# Nanobody mutations against the copper chaperone PCu(A)C

The target is the copper chaperone PCu(A)C from Thermanaerothrix.

Target sequence: MLTSSSSHDSHSMNPQAESTETTSTAVYMVIRNLGRTPDRLVEVSTDMAAKSEIHQTVRSGDMMQMQPISALEIPPQGEVRLEPGGYHIMLMGLRQSLRVGDSLILTLNFEKSGRVEVKVTVRQP

Starting nanobody, numbered sequentially along the chain: EVQLVESGGGLVKPGGSLRLSCAASGFSISDYLLAWFRQAPGKEREFVSAISDDGSTDYADSVKGRFTISRDNAKNSLYLQMNSLRAEDTAVYYCAATNILVDGALTGNNNGYWGQGTLVTVSS

Structure prediction before any mutation:
């Protein structure tokens, strides 16, 4: 079953990276699988960073910690939200500072659907 | 050679109708989700509608009730029936074959096949 194609909550739906003066930042987005079989996000890359990882926030004792994961499953006819406190993409070794209003191209590699390029807009943390 | 080719664009008055077609060659559309996107002058490309391989459909809120997506796997083709057209529907319309969408940033490319676009102008 397809969900509504968009929610016009302009803050939470668009791929967004946090602005930073450091070499790392988080990227958030909503990924929808409109197909009838599951797919998996298995790799993320960009020319703007040396390394990109998919991370999950998990509880470890009384602390919330981020752990890399090798793949993120996207259910058939469903969605996964990458958001603070949950799943996100971490960009590491950025080639330059990211300022609000900047954009970058992120390549998402899906096990079944292949490469998907997305434009990510930089926003305030 | 793999291609998606859109046709059926043109000039139409507000309230009018157009039917867009997208013909695929060099591959079968049967296993793909098919979608229409549009890009107005000076704006980001935006999602319009999608139809999955099982026939399930999805629409942007701005076009619900006015646009109807359909597919014909035997003709290797995708269609968009556009009714009650408005000036804000003016854009270049693109077809695509993919199974993954990233909401809100559908201005990027998908790793599937994309057409080169057909222009729809809605003007008095």
């Amino acid at each position: 079953m397809l969900t509504s194609s968009s929610s016009h909550d302009s803050h939470s739906m668009n791929p967004q990276a946090e602005s930073t003066e450091t070499t790392s930042t988080a990227v958030y987005m909503v990924i929808r699988n409109l197909g009838r079989t599951p797919d998996r996000l298995v790799e993320v890359s960009t020319d703007m960073a040396a390394k990109s990882e998919i991370h999950q926030t998990v509880r470890s004792g009384d602390m919330m910690q981020m752990q890399p994961i090798s793949a993120l499953e996207i259910p058939p006819q469903g969605e996964v939200r990458l958001e603070p406190g949950g799943y996100h993409i971490m960009l590491m070794g950025l080639r330059q500072s990211l300022r609000v209003g900047d954009s970058l191209i992120l390549t998402l590699n899906f096990e079944k659907s292949g490469r998907v390029e997305v434009k990510v807009t930089v926003r305030q943390p | 050679e793999v291609q998606l080719v859109e046709s059926g664009g043109g000039l139409v008055k507000p309230g009018g109708s157009l039917r867009l077609s997208c013909a695929a060659s060099g591959f079968s559309i049967s296993d793909y989700l098919l979608a229409w996107f549009r890009q107005a002058p000076g704006k980001e490309r935006e999602f319009v509608s999608a139809i999955s391989d099982d026939g399930s459909t999805d629409y942007a809120d701005s076009v619900k009730g006015r646009f109807t997506i359909s597919r014909d796997n035997a003709k290797n083709s995708l269609y968009l029936q556009m009714n009650s057209l408005r000036a804000e529907d003016t854009a270049v319309y693109y077809c695509a074959a993919t199974n993954i969408l990233v909401d809100g940033a559908l201005t990027g490319n998908n790793n599937g096949y994309w057409g080169q676009g057909t222009l729809v102008t809605v003007s008095s």

Every structure and binding effect described here is computed, and none is measured.

## Step 1: L33D/D58G

Binder L33 in CDR1 rests on target L34, and binder D58 in CDR2 on target L2. What does L33D/D58G do?

The pair is expected to hurt, so the starting nanobody remains the working design. No reliable pose emerges. A charge beside the target's leucine may be unfavorable, but either mutation could be responsible.

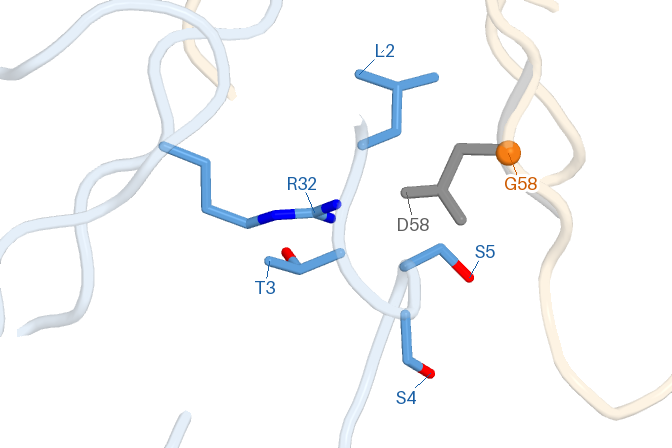
D58G laid onto the earlier pose near target L2 and R32, with the old side chain gray, the new one orange and target residues blue. Throughout, dashed lines are the polar contacts of just the one model drawn; some don't hold up in repeat predictions, and the text doesn't count them.

## Step 2: D53Y/G104L

Binder D53 lies against target R36, while G104 in CDR3 grazes target M13, N14 and P15. How does D53Y/G104L fare?

It is expected to hurt and is dropped. Both side chains grow, but the binder cannot be placed with confidence, so no contacts explain the result.

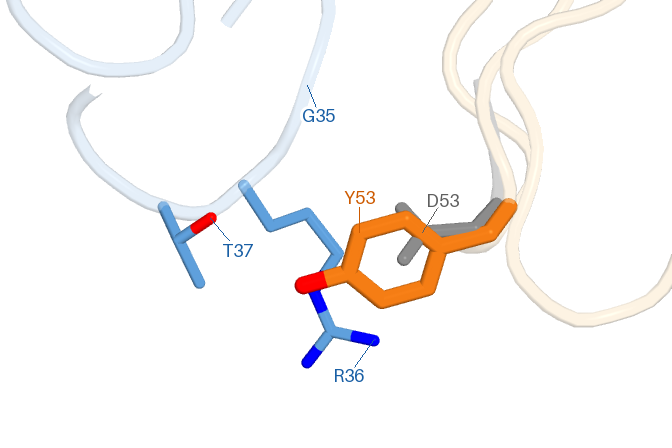
D53Y laid onto the earlier pose beside target G35, R36 and T37.

## Step 3: D103E/A105G

Binder D103 touches target M13 and shares a backbone hydrogen bond with target V30; binder A105 meets target P15. What follows from D103E/A105G?

Little change is expected, and the working design stays. E103 keeps the backbone bond and leans on V30, G105 has no lasting contact, and binder T107 bonds to the backbone of target E117. Gains and losses may cancel.

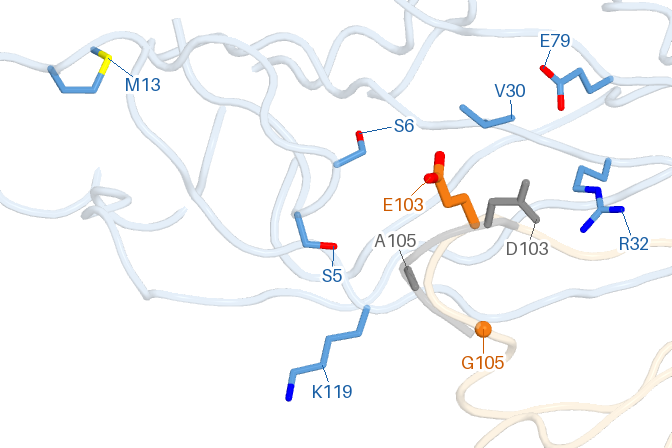
D103E/A105G with target M13, V30 and R32.

## Step 4: D58Y/V102I

Binder D58 touches target L2, and V102 in CDR3 sits against target P15, M29 and V118. What is the effect of D58Y/V102I?

These mutations are expected to help, and both enter the working design. In a shifted pose, I102 contacts target M29, I31, L108 and V118, while Y58 has no steady partner. Binder D103 and N109 also gain contacts. Isoleucine's extra carbon may fill this hydrophobic patch better, though its share is not isolated.

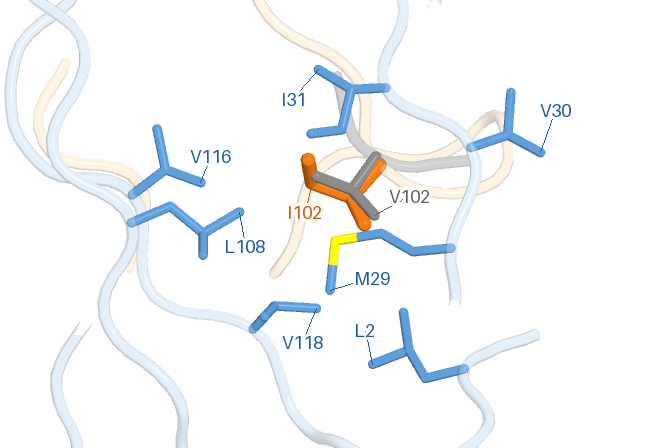
V102I among target M29, I31, L108 and V118.

## Step 5: L33G/D103E

Binder L33 rests on target L34, while binder D103 touches target M29 and bonds to the V30 backbone. What happens with L33G/D103E?

The pair is expected to help greatly and is carried forward. The pose moves again: G33 only brushes L34, and E103 hydrogen-bonds to target S12. Binder A50 now meets L34, and binder D53 pairs with its backbone. Removing the leucine may let CDR2 approach, but the two mutations are tested together.

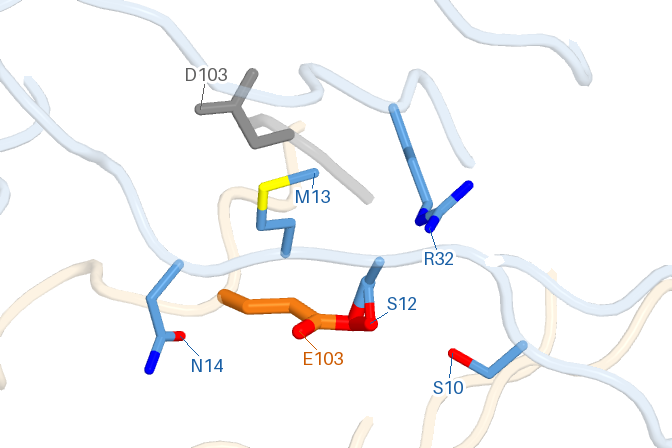
D103E near target S12, M13 and R32, with the old binder laid onto the new pose.

## Step 6: I100P

Binder I100 in CDR3 nestles against target N33, D39, F110 and S113. How does I100P compare?

Proline is expected to hurt badly, so isoleucine stays. P100 retains only F110, and binder D53 and N99 lose their backbone pairing with target L34, although other hydrogen bonds form. The rigid ring probably covers less surface and distorts the loop.

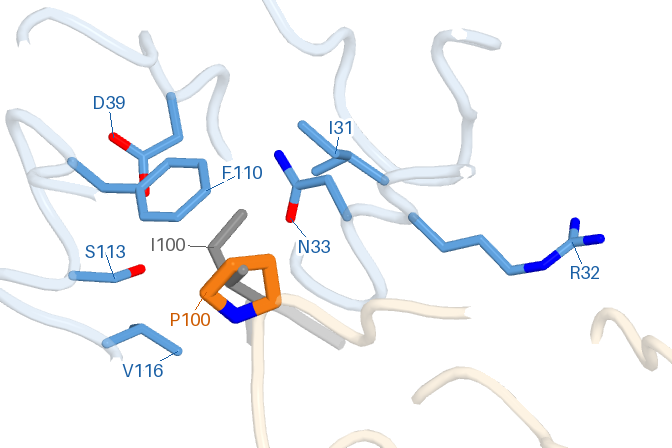
I100P with target N33, D39, F110 and S113.

## Step 7: Y58D/N109F

Binder Y58 now lies against target R32 and L34, and N109 in CDR3 skims target V116 and E117. What does Y58D/N109F bring?

It is expected to hurt severely and is set aside. D58 forms a salt bridge with R32 but leaves L34, F109 touches E117, and binder L101 stops packing against R32. The charge pair may not replace tyrosine's broad surface, though F109 could also be at fault.

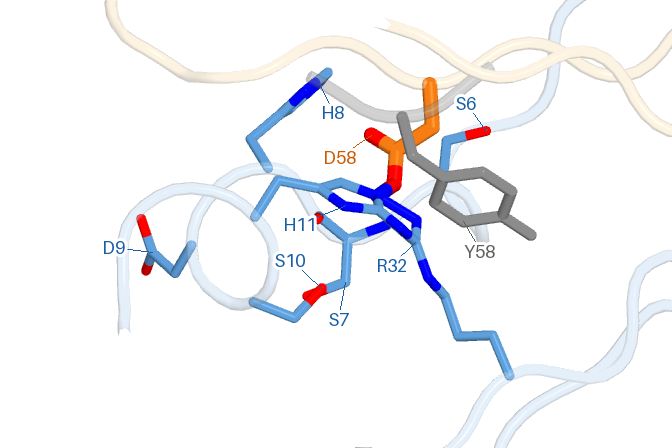
Y58D beside target R32 and the stretch from S6 to H11.

## Step 8: I102R/L106V

Binder I102 contacts target P15, M29, I31, L108, F110 and V118, while binder L106 grazes target E117 and V118. What comes of I102R/L106V?

The working design stands, because this pair is expected to hurt greatly. R102 keeps only M29 and bonds to the backbone of target K119; V106 makes no stable contact. A charge in a hydrophobic patch is the likely cost.

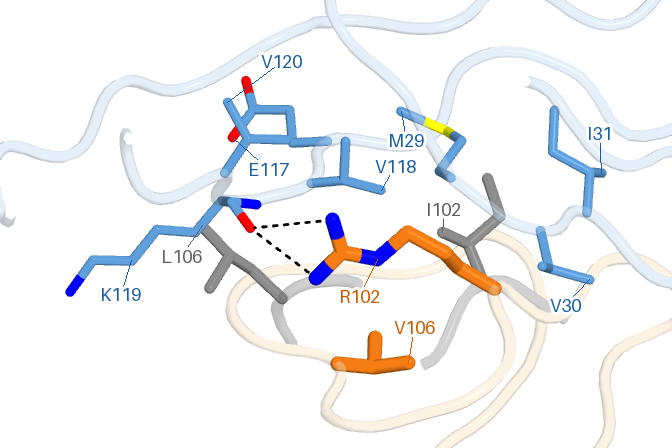
I102R/L106V with target M29, I31, V118 and K119.

## Step 9: D53T

Binder D53 pairs with the backbone of target L34, touches G35, forms a salt bridge with R36 and hydrogen-bonds to Q77. What does D53T change?

Threonine is expected to help and joins the working design. It gives up the salt bridge, keeps the other contacts and adds a hydrogen bond to the L34 backbone. A short hydroxyl side chain seems to suit this target loop better than a charge.

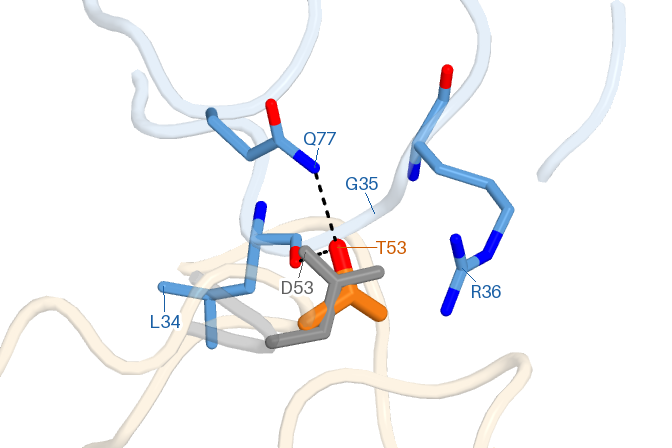
D53T beside target L34, G35, R36 and Q77.

## Step 10: G33H

Binder G33 makes only glancing contact with target L34. How does G33H perform?

This mutation is expected to hurt a great deal, and glycine is kept. H33 still hardly reaches L34, and the pose shifts. Binder D31 gains contact with target R36, but binder S30, E44 and S52 lose links to target R36, K119 and L34, respectively. As step 5 suggests, bulk here may prevent close seating.

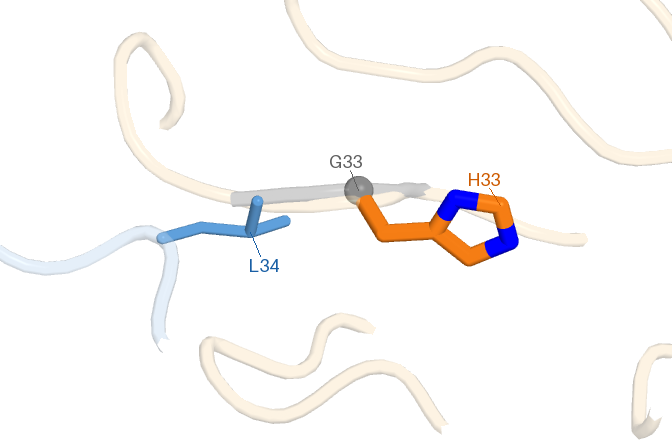
G33H near target L34, with the old binder laid onto the new pose.

## Step 11: I102W/G108E

Binder I102 sits among target M29, I31, L108 and V118, and G108 in CDR3 brushes target V116. Where does I102W/G108E lead?

The combination is expected to hurt badly and is discarded. W102 touches only V116 and V118, while E108 finds no regular partner. Tryptophan is probably too large for the patch, although the loss of a flexible glycine may contribute.

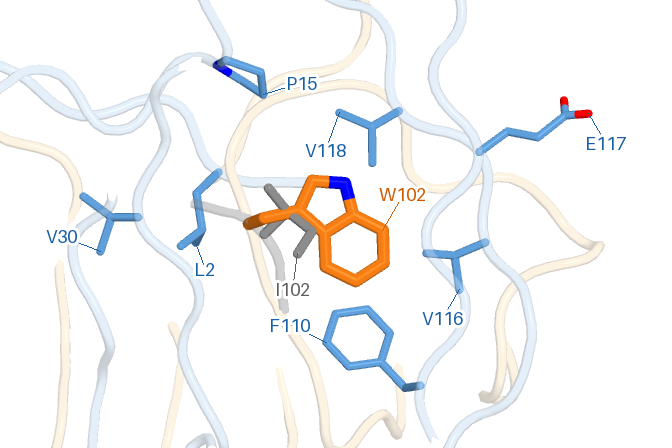
I102W with target F110, V116 and V118.

## Step 12: G104H/G108M

Binder G104 skims target N14 and P15, and binder G108 skims target V116. What does G104H/G108M do?

Predicted binding stays about level, so neither mutation is adopted. H104 grazes target V30. M108 lies along target E117, V118 and K119, pairing with the E117 backbone, and binder L106 pairs with the K119 backbone. The contacts do not explain the lack of benefit.

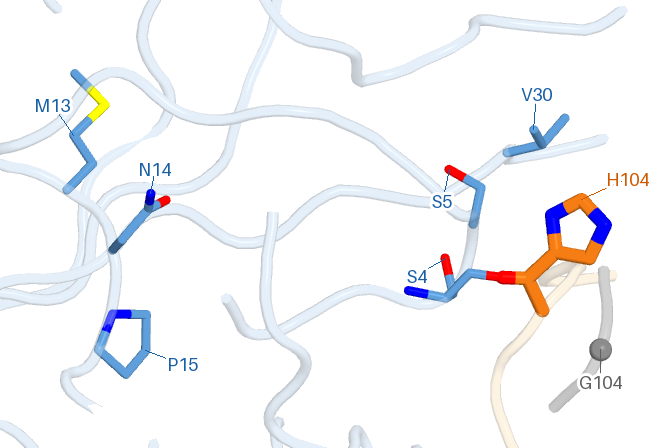
G104H near target N14, P15 and V30.

## Step 13: L101D/N109H

Binder L101 leans on target R32 and pairs with its backbone, while binder N109 lightly touches target V116. How does L101D/N109H turn out?

It is expected to hurt, leaving the working design unchanged. D101 keeps the backbone bond, forms a salt bridge with R32 and touches target L34; H109 has no steady contact. Stripping water from aspartate may cost more than the bridge returns, but the mutations' effects are not separated.

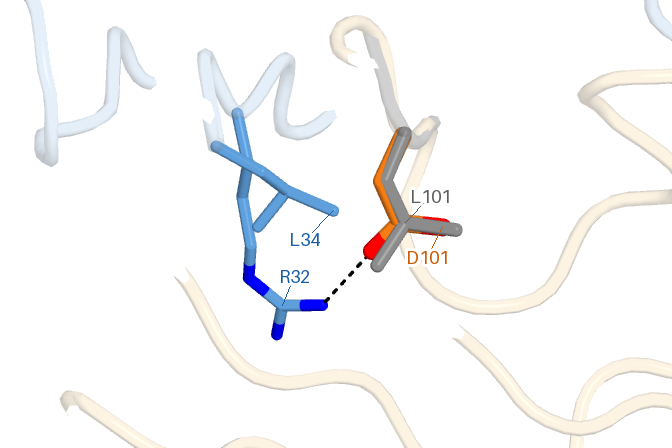
L101D beside target R32 and L34.

## Step 14: T98I/L101Y

Binder T98 in CDR3 just reaches target L34, and binder L101 lies along target R32. What results from T98I/L101Y?

The expected effect is roughly neutral, and the pair is not kept. I98 remains at the fringe, while Y101 preserves the R32 contacts and adds L34. Position 101 seems to tolerate another large, uncharged side chain.

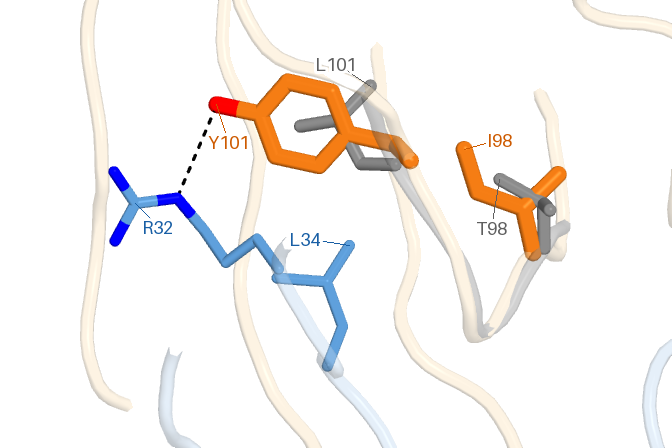
T98I/L101Y with target R32 and L34.

## Step 15: T53D/I102M

Binder T53 hydrogen-bonds to target L34 and Q77, and binder I102 meets target M29, I31, L108 and V118. What about T53D/I102M?

Together they are expected to hurt, so both are dropped. D53 regains the salt bridge with target R36 but loses the extra L34 bond. M102 keeps isoleucine's partners and adds target F110 and V116. Reversing step 9 could explain the decline, leaving methionine's own effect uncertain.

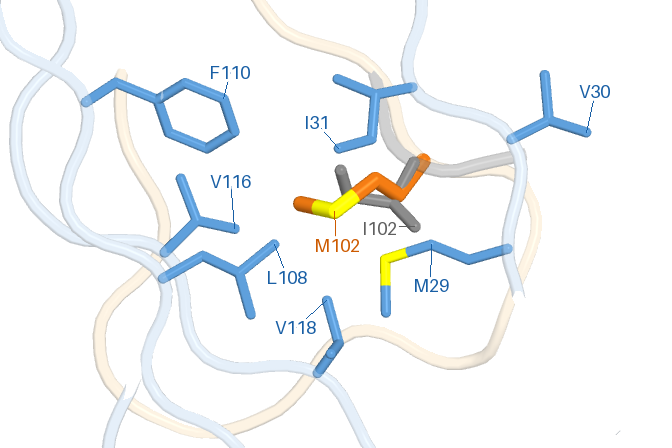
I102M among target M29, I31, L108, F110, V116 and V118.

## Step 16: E103D

Binder E103 now pairs with the backbone of target V30 and forms a salt bridge with target R32, close to the like-charged target E79. How does E103D compare?

No clear difference is expected, and glutamate stays. D103 retains the salt bridge and bonds to the backbone of target M13 instead of V30. Either acid appears to serve, consistent with step 3.

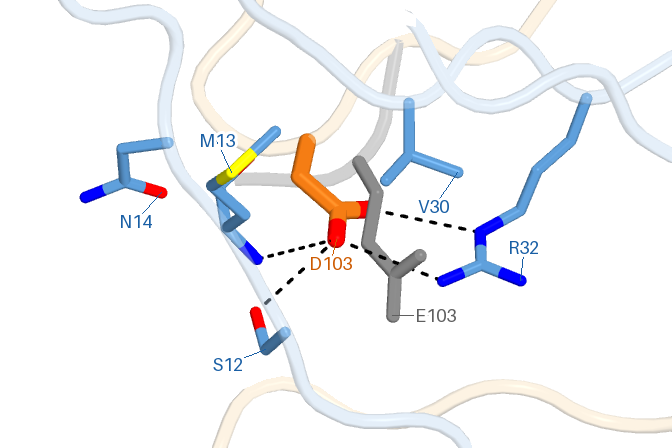
E103D near target M13, V30 and R32.

## The resulting design

The best design is the one from step 9. It carries L33G/D53T/D58Y/V102I/D103E and is predicted to bind far better than the start, with a confidently modelled interface.

Final sequence: EVQLVESGGGLVKPGGSLRLSCAASGFSISDYGLAWFRQAPGKEREFVSAISTDGSTYYADSVKGRFTISRDNAKNSLYLQMNSLRAEDTAVYYCAATNILIEGALTGNNNGYWGQGTLVTVSS

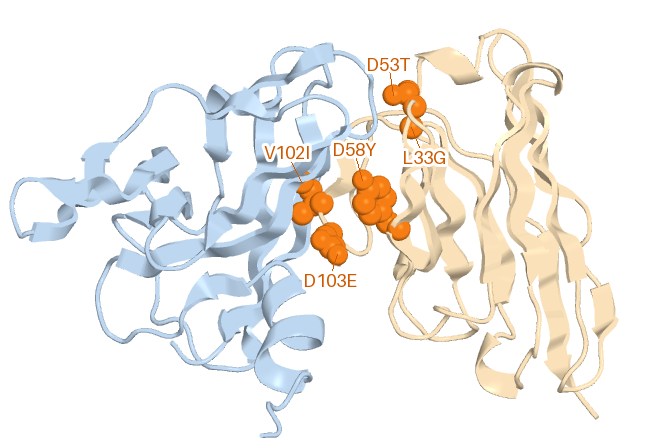
The whole final complex, with the target pale blue, the binder pale orange and side chains that differ from the start as orange spheres.

## What this target wants from a binder

The predictions favor a CDR3 that runs along the target's strand and adjoining loop, with binder N99, L101 and E103 pairing backbone to backbone with target L34, R32 and V30. Between them, binder I100 covers target N33, F110 and S113, and binder I102 fits among target M29, I31, L108 and V118. Both positions appear to want medium-sized hydrophobic side chains. Position 101 accepts leucine or tyrosine, and 103 either acid.

Around target L34, the predictions favor glycine at binder position 33, a hydrogen-bonding threonine at 53 and, less certainly, tyrosine at 58.

They most clearly disfavor proline at binder position 100 and histidine at 33. Paired mutations also caution against arginine or tryptophan at 102, and against trading the packing of binder Y58 or L101 for a salt bridge with target R32.